Student: The target is a transposase from Streptosporangiaceae, or possibly one domain of it: MVTWHGPDGIQIDAITLDQRAVLKITQQINGRTYTLGYCRHPREVAVYVDLADLVEVIPFPQGHRLASRPS

The starting binder is this antibody Fv: VH: EVQLVQSGPELKKPGASVKVSCKASGYSSTLGNINWVRQAPGQGLEWMGWIRSSNYEPTYADDFKGRFVFSLDTSVSTAYLQISSLKAEDTAVYYCERNRPLLNWGQGTLVTVSS VL: DIQVTQSPSSLSASVGDRVTITCITSTDVFHMMNWYQQKPGKVPKLLISGAANLRPGVPSRFSGSGSGTDFTLTISSLQPEDVATYYCLQEDSFPLTFGQGTKVEIK

In silico complex, binder last:
Amino acid sequence: MVTWHGPDGIQIDAITLDQRAVLKITQQINGRTYTLGYCRHPREVAVYVDLADLVEVIPFPQGHRLASRPS
Amino acid sequence: EVQLVQSGPELKKPGASVKVSCKASGYSSTLGNINWVRQAPGQGLEWMGWIRSSNYEPTYADDFKGRFVFSLDTSVSTAYLQISSLKAEDTAVYYCERNRPLLNWGQGTLVTVSS
Amino acid sequence: DIQVTQSPSSLSASVGDRVTITCITSTDVFHMMNWYQQKPGKVPKLLISGAANLRPGVPSRFSGSGSGTDFTLTISSLQPEDVATYYCLQEDSFPLTFGQGTKVEIK
């Protein structure tokens, strides 16, 4: 699972919803997680947050992966 | 939390121009993407378009292509809506909104166009 | 452009009544439907995002359901403070499009 973090508690997760792969955008407020919306394509994330502020979270090193904003 | 503060109400004559400002405060890196929404008196909400701080490229809904111009000044964390050749039908409250979902609304700017 | 047909345009109900408002879209918008409450003279307030996700601080009597083309906002037990105009908004495709609004009154 690929997770991205943004400012103000923003988090983006790849999920399956209604048998469709989508990105789920959430916001953590006072220790609780609230869903802001969904995107079908990674470039649509930019409508929720500036892409320059995102950091990809990789739980373990993958050979070709770096901590970076989504492209 | 980012807060959006809009410029005050405007009273204009037909044919004039107006420039509404929308200043973000509490902002630490970028202005983000600014949406504009119009609400004529007694009417519903209408998305006008948006502008991205990353490339300064506006997208306009069809009814707003022409006399409506979005711009940004990121040095002062401010977005602008300029309306030229004002018509009476431009009388409305204009809201700005940062990013999506349309969650944090500016307080609105009433523009009144009256002969 | 995606057409969003909201109904009813107005309704009047008693305190405690169950109220339903519907939005139907001309094309599939998946789960990308939001619901807003606007009280007179106030800015719109987001109640529900992504069809069914309640925002912080919104009373649990509000709920959203649906996906694809048919969406419903429900107020399980109408309260006096719920008098407002309600709007849906599809956020799937540009241009973003609002429903026409539903004015909710008591009585």
């Amino acid at each position: 699972m690929v997770t991205w973090h943004g400012p103000d508690g923003i988090q983006i997760d790849a999920i399956t919803l209604d048998q469709r792969a989508v990105l789920k955008i959430t916001q953590q407020i006072n220790g609780r997680t609230y869903t802001l919306g969904y995107c079908r394509h990674p470039r649509e994330v930019a409508v929720y947050v500036d892409l320059a502020d995102l950091v990809e979270v990789i739980p373990f090193p993958q050979g070709h992966r770096l901590a970076s904003r989504p492209s | 939390e980012v807060q959006l503060v809009q410029s005050g109400p405007e009273l204009k004559k037909p044919g004039a121009s107006v420039k509404v400002s929308c200043k973000a405060s509490g902002y630490s890196s970028t202005l983000g993407n600014i949406n504009w929404v119009r609400q004529a008196p007694g009417q519903g909400l209408e998305w006008m378009g948006w502008i991205r701080s990353s490339n300064y490229e506006p997208t306009y809904a069809d009814d707003f292509k022409g006399r409506f111009v979005f711009s940004l000044d990121t040095s002062v964390s401010t977005a602008y809506l300029q309306i030229s050749s004002l018509k009476a039908e431009d009388t409305a409250v204009y809201y700005c909104e940062r990013n999506r979902p349309l969650l944090n609304w500016g307080q609105g700017t009433l523009v009144t166009v009256s002969s | 452009d995606i057409q969003v047909t909201q109904s009813p345009s107005s309704l009047s109900a008693s305190v405690g009544d169950r109220v339903t408002i519907t939005c139907i879209t001309s094309t599939d918008v998946f789960h990308m439907m939001n619901w807003y409450q606007q009280k007179p003279g106030k800015v719109p307030k987001l109640l529900i995002s992504g069809a069914a996700n309640l925002r912080p601080g919104v009373p649990s009597r509000f709920s959203g359901s649906g996906s694809g083309t048919d969406f419903t906002l429900t107020i399980s037990s109408l309260q006096p403070e719920d008098v407002a105009t309600y709007y849906c908004l599809q956020e799937d495709s540009f241009p973003l499009t609002f429903g026409q609004g539903t004015k909710v009154e008591i009585k």

How does it sit?

Tutor: I number each chain sequentially and mark binder residues VH or VL; unmarked residues are the target's. VL Phe30, His31 and Met32 cover a strand surface including Leu17, Val22 and Tyr38. VL Ser49 hydrogen-bonds to the backbone of Thr35 and Leu36, and VL Asp92 forms a salt bridge with Arg40. The third VH loop meets a helix at Val47 and Tyr48. All structures and binding effects here are computed, not measured, and may be mistaken.

Student: What happens with VL Asp28→Asn and VL Arg55→Tyr?

Tutor: Predicted affinity falls relative to the parent, our best design so far. Originally, VL Asp28 lies near Arg20 and Arg40, and VL Arg55 grazes Tyr34 and its neighbours. The mutant cannot be placed reliably, so the cause is unclear.

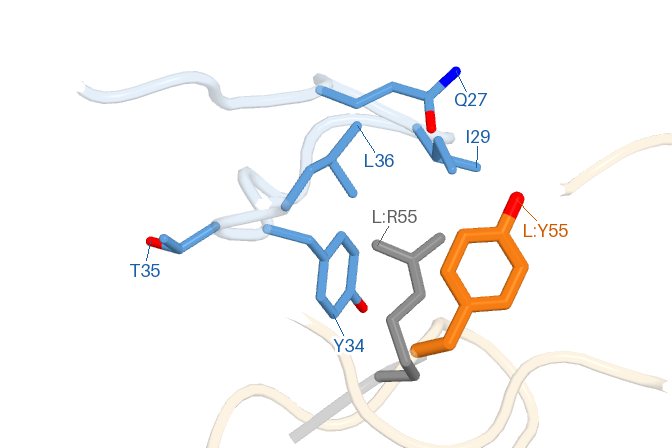
VL Arg55→Tyr near Gln27, Tyr34 and Leu36, with the old side chain gray, the new orange and target residues blue. Dashes in these pictures mark polar contacts in a single prediction; some don't hold up in repeat predictions, and the text doesn't count them.

Student: And VH Arg100→Gly with VL Phe30→Tyr?

Tutor: The predicted effect is negative. The arginine rests against Val47 and Tyr48, the phenylalanine against Leu17, Arg20 and Val22. Losing a side chain or adding a hydroxyl could disturb that packing, but the new binding geometry is uncertain.

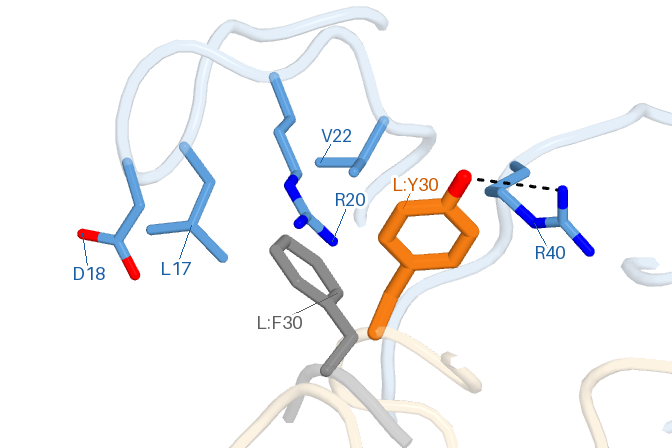
VL Phe30→Tyr beside Leu17, Arg20 and Val22.

Student: What about VH Leu103→Arg and VL Asp92→Asn?

Tutor: Predicted affinity falls, with no dependable model of the complex. Neutral asparagine cannot keep the Arg40 salt bridge, and the arginine puts charge where leucine brushed Leu36. Either could matter.

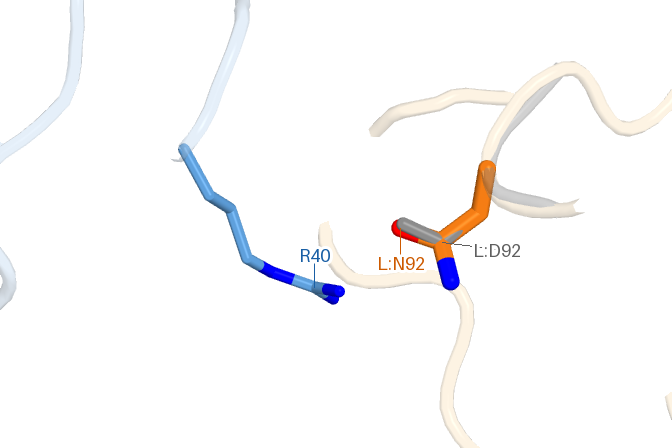
VL Asp92→Asn near Arg40, with the mutant overlaid on the parent's pose.

Student: Suppose we combine VH Ser29→Tyr with VL Phe30→Tyr, His31→Met and Asn53→Ile?

Tutor: The predicted effect is strongly negative. The parent's hydrogen bonds from VL His31 to Asp18 and VL Asn53 to Tyr38 need polar groups that these replacements remove. That may contribute, though the mutant's placement is too uncertain to tell.

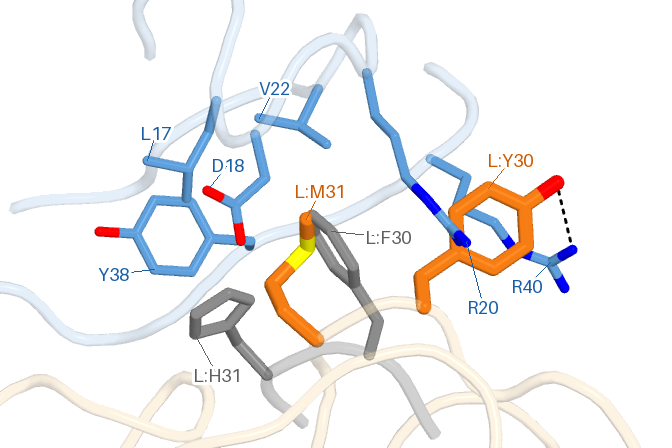
VL His31→Met and Phe30→Tyr near Leu17, Asp18 and Tyr38.

Student: How do VH Leu31→Asn and VL Met32→Asn fare?

Tutor: Predicted affinity rises sharply, making this the parent. The methionine lay against Tyr38 and Cys39; VL Asn32 still touches Tyr38 and hydrogen-bonds to its backbone, a natural role for an amide beside a strand. VL Phe30 also reaches Tyr38, and VL Arg55 bonds to Gln27, while VL Ser49 loses its Leu36 bond. VH position 31 makes no lasting contact either way, so the VL replacement is the likelier cause, though it is not tested alone.

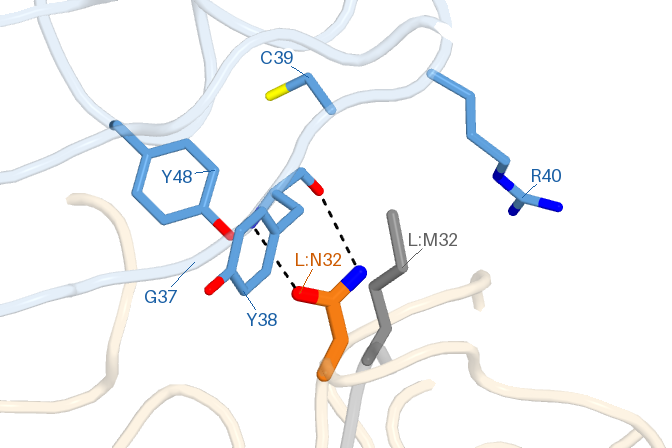
VL Met32→Asn beside Tyr38 and Cys39.

Student: What do VH Ser54→Gln and VL Arg55→Thr do?

Tutor: Their predicted effect is positive, and both carry forward. VL position 55 trades its Gln27 hydrogen bond for contact with Tyr34, while VH Gln54 only skims Asp50. VH Leu103 joins in at Tyr34, and VL Pro56 reaches Arg32. Some VH contacts with the helix disappear, so closer packing around Tyr34 may outweigh them.

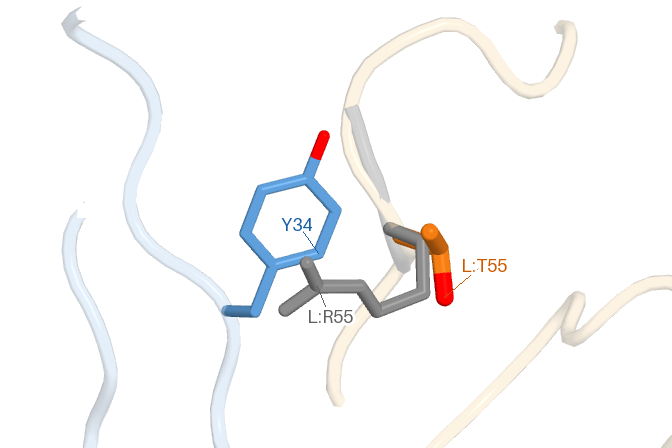
VL Arg55→Thr beside Tyr34, with the old binder overlaid on the new pose.

Student: What about VL Ser49→Pro and Gly50→Asn?

Tutor: Predicted affinity falls steeply. Proline touches Thr35 but loses serine's hydrogen bond to its backbone. Where glycine just grazed Tyr38, asparagine contacts Thr35, Gly37 and Tyr38 and bonds to the Gly37 backbone, evidently without compensating.

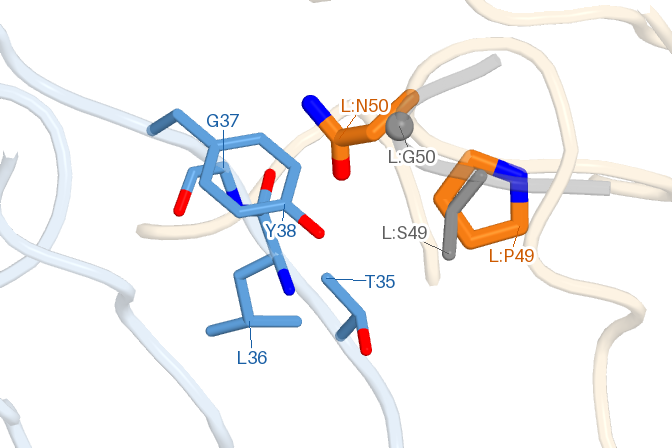
VL Gly50→Asn and Ser49→Pro along Thr35 to Tyr38.

Student: And VL Ser49→Asn with that same VL Gly50→Asn?

Tutor: Again the predicted effect is strongly negative. The Thr35 bond survives, VL Asn50 lies against Gly37 and Tyr38, and VH loses the parent's contacts with Asp8. The shared replacement suggests that VL position 50 has little room for a side chain, although neither mutant isolates it.

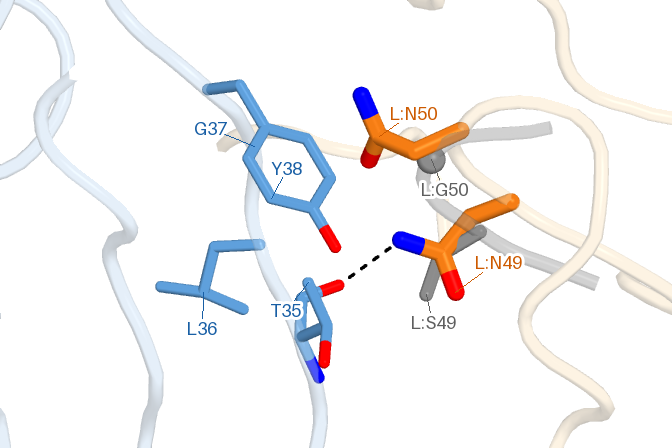
VL Gly50→Asn and Ser49→Asn along Thr35 to Tyr38.

Student: How about VH Gln54→Tyr and VL Pro56→Phe?

Tutor: Predicted affinity falls. The tyrosine loses a faint Asp50 contact, and phenylalanine meets Arg32 and Tyr34 just as proline did. The contacts leave this result largely unexplained.

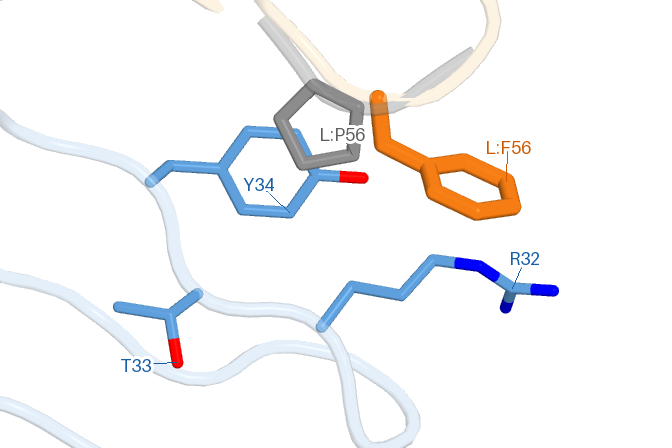
VL Pro56→Phe beside Arg32 and Tyr34.

Student: What follows from VH Ser28→Gly and VL Phe94→Tyr?

Tutor: Predicted affinity hardly moves, so the parent stays. Glycine gives up serine's hydrogen bonds with Asp8, and tyrosine touches Val47 more lightly than phenylalanine. VH Asn33 gains a bond to the Val47 backbone, perhaps offsetting those losses.

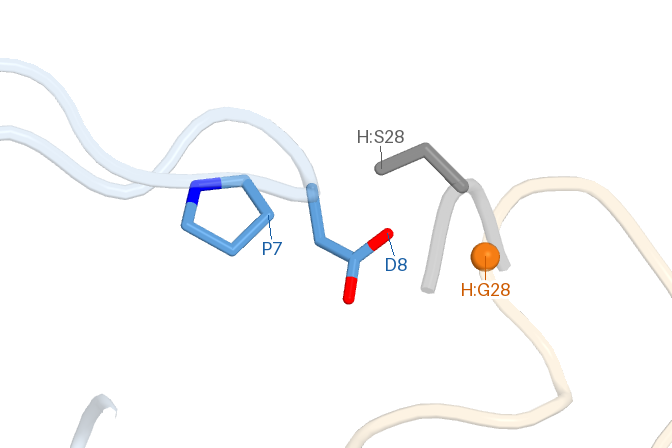
VH Ser28→Gly near Pro7 and Asp8.

Student: Take VL Asp28→Thr, His31→Tyr, Pro56→Lys and Asp92→Gly together.

Tutor: There is a large fall in predicted affinity. Glycine abandons the Arg40 salt bridge, and threonine removes another negative charge nearby. Lysine loses proline's Tyr34 contact and brings positive charge close to Arg32. VL Tyr31 keeps the Asp18 hydrogen bond, so the charge changes look more suspect.

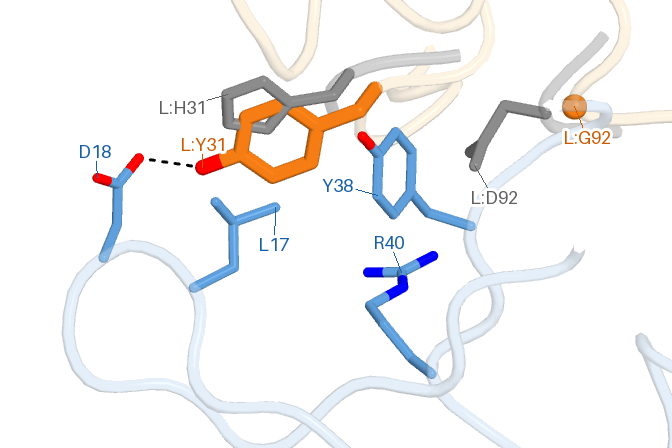
VL His31→Tyr and Asp92→Gly with Leu17, Asp18, Tyr38 and Arg40.

Student: And VH Ser28→Tyr with VH Asn33→Leu?

Tutor: The predicted effect is neutral, and the parent stands. The serine's hydrogen bonds to Asp8 vanish, as does the VH Arg98 salt bridge to it, while leucine, like asparagine, only brushes Val47. Asp8 therefore seems dispensable.

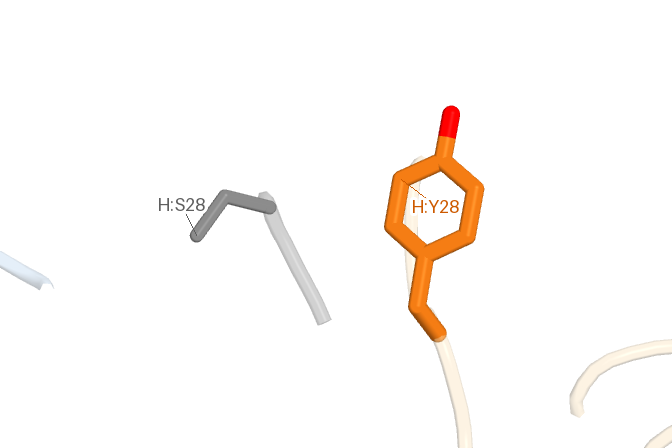
VH Ser28→Tyr, with the old binder overlaid on the new pose and no target residue close enough to draw.

Student: What of VH Arg100→Asp and Asn104→Phe, plus VL Phe30→Leu and His31→Met?

Tutor: Predicted affinity falls. VL Leu30 loses Leu17 and Arg20, VL Met31 loses the Asp18 bond, and VH Asp100 keeps Tyr48 but not Val47. VH Phe104 settles against Ile29 and new VH hydrogen bonds appear, apparently too little to make up the difference.

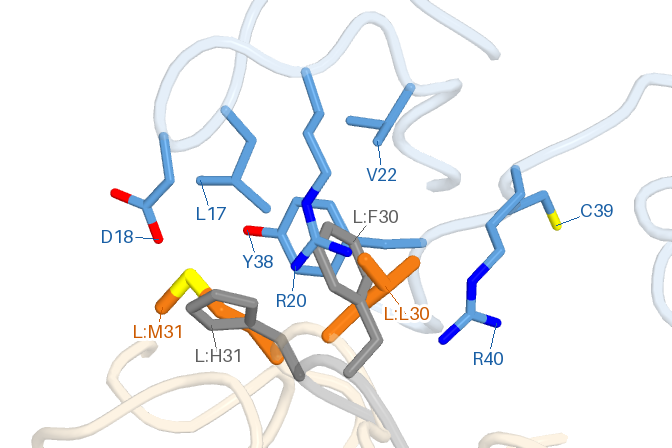
VL Phe30→Leu and His31→Met near Leu17, Asp18, Val22 and Tyr38.

Student: How does VH Pro101→Val do with VL His31→Tyr, Asn53→Asp and Ser93→Ala?

Tutor: The predicted effect is positive, and this mutant becomes the parent. VL Asp53 keeps asparagine's Tyr38 hydrogen bond, adds one to Thr35 and forms a salt bridge with Lys24. VL Asp28 now pairs with Arg40, though the Asp8 contacts go. VL Tyr31 preserves the Asp18 bond, VH Val101 retains Leu36, and VL Ala93 makes no lasting contact. Better charge pairing is plausible, but no replacement earns sole credit.

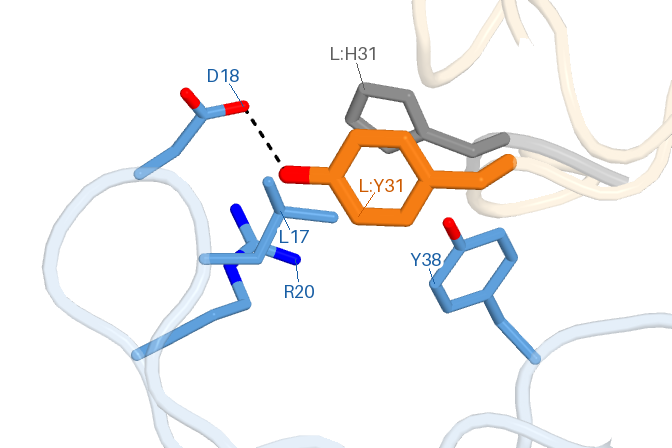
VL His31→Tyr among Leu17, Asp18 and Tyr38.

Student: What happens with VH Gln54→His and VL Asp53→Phe?

Tutor: Predicted affinity falls. Phenylalanine touches Thr35 and Tyr38 but forfeits aspartate's hydrogen bonds and Lys24 salt bridge. The VL Asp28 bridge to Arg40 also goes, while histidine contacts Asp50 more fully. This fits a preference for polar partners near Lys24.

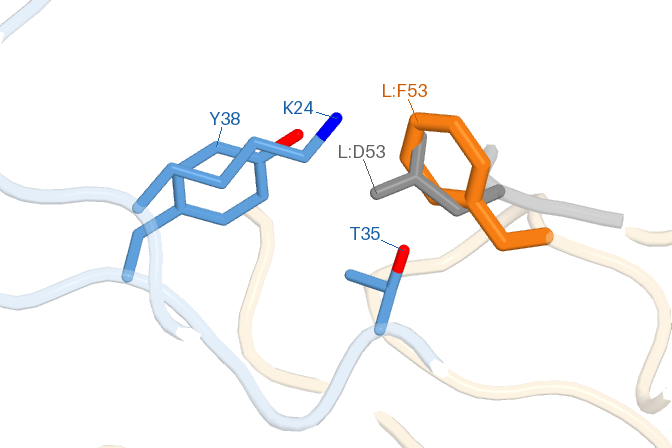
VL Asp53→Phe beside Lys24, Thr35 and Tyr38.

Student: And VH Asn33→Ala with VL Met33→Leu?

Tutor: Predicted affinity is essentially unchanged, so the parent remains. Only a glancing Val47 contact is lost, and VL position 33 has no lasting target contact before or after.

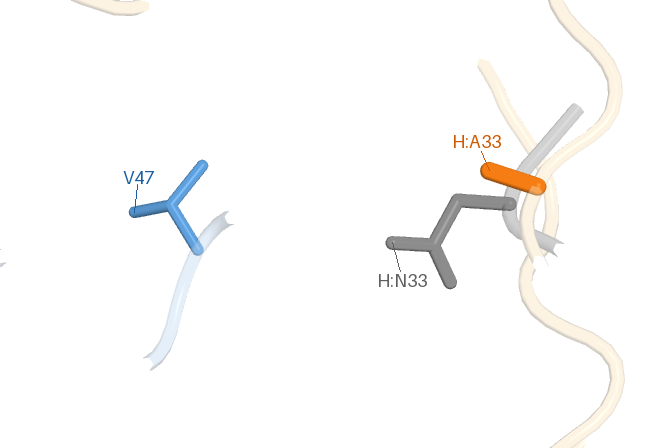
VH Asn33→Ala near Val47.

Student: Which design comes out best overall?

Tutor: The current parent, predicted to bind far better than the start, with a confidently modelled interface: VH: EVQLVQSGPELKKPGASVKVSCKASGYSSTNGNINWVRQAPGQGLEWMGWIRSQNYEPTYADDFKGRFVFSLDTSVSTAYLQISSLKAEDTAVYYCERNRVLLNWGQGTLVTVSS VL: DIQVTQSPSSLSASVGDRVTITCITSTDVFYNMNWYQQKPGKVPKLLISGAADLTPGVPSRFSGSGSGTDFTLTISSLQPEDVATYYCLQEDAFPLTFGQGTKVEIK

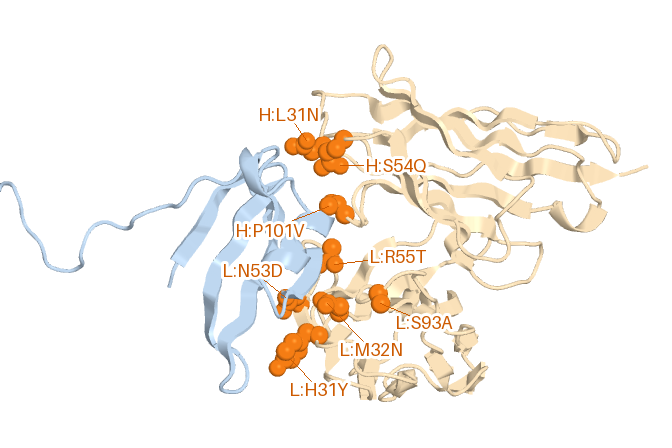
The final complex, with the target pale blue, the binder pale orange and side chains changed from the start as orange spheres.

Student: So what does this target want from a binder?

Tutor: The predictions favor an interface carried mostly by VL along the strand from Tyr34 to Cys39. Small polar side chains, VL Asn32 and Ser49, bond to its backbone, with glycine kept at VL position 50. VL Phe30 covers Val22 and Tyr38, while tyrosine or histidine at VL position 31 combines ring packing with a bond to Asp18. Acidic residues suit the basic sites: VL Asp53 for Lys24, and VL Asp28 and Asp92 for Arg40. VL Thr55 and Pro56 surround Tyr34 with VH Leu103, while VH Val101 meets Leu36 and VH Arg100 meets Tyr48.

Because the replacements come in groups, the cautions are inferences. The predictions disfavor removing those acids, placing positive charge near Arg32, crowding the strand at VL positions 49 and 50, and putting nonpolar side chains at VL positions 31 or 53.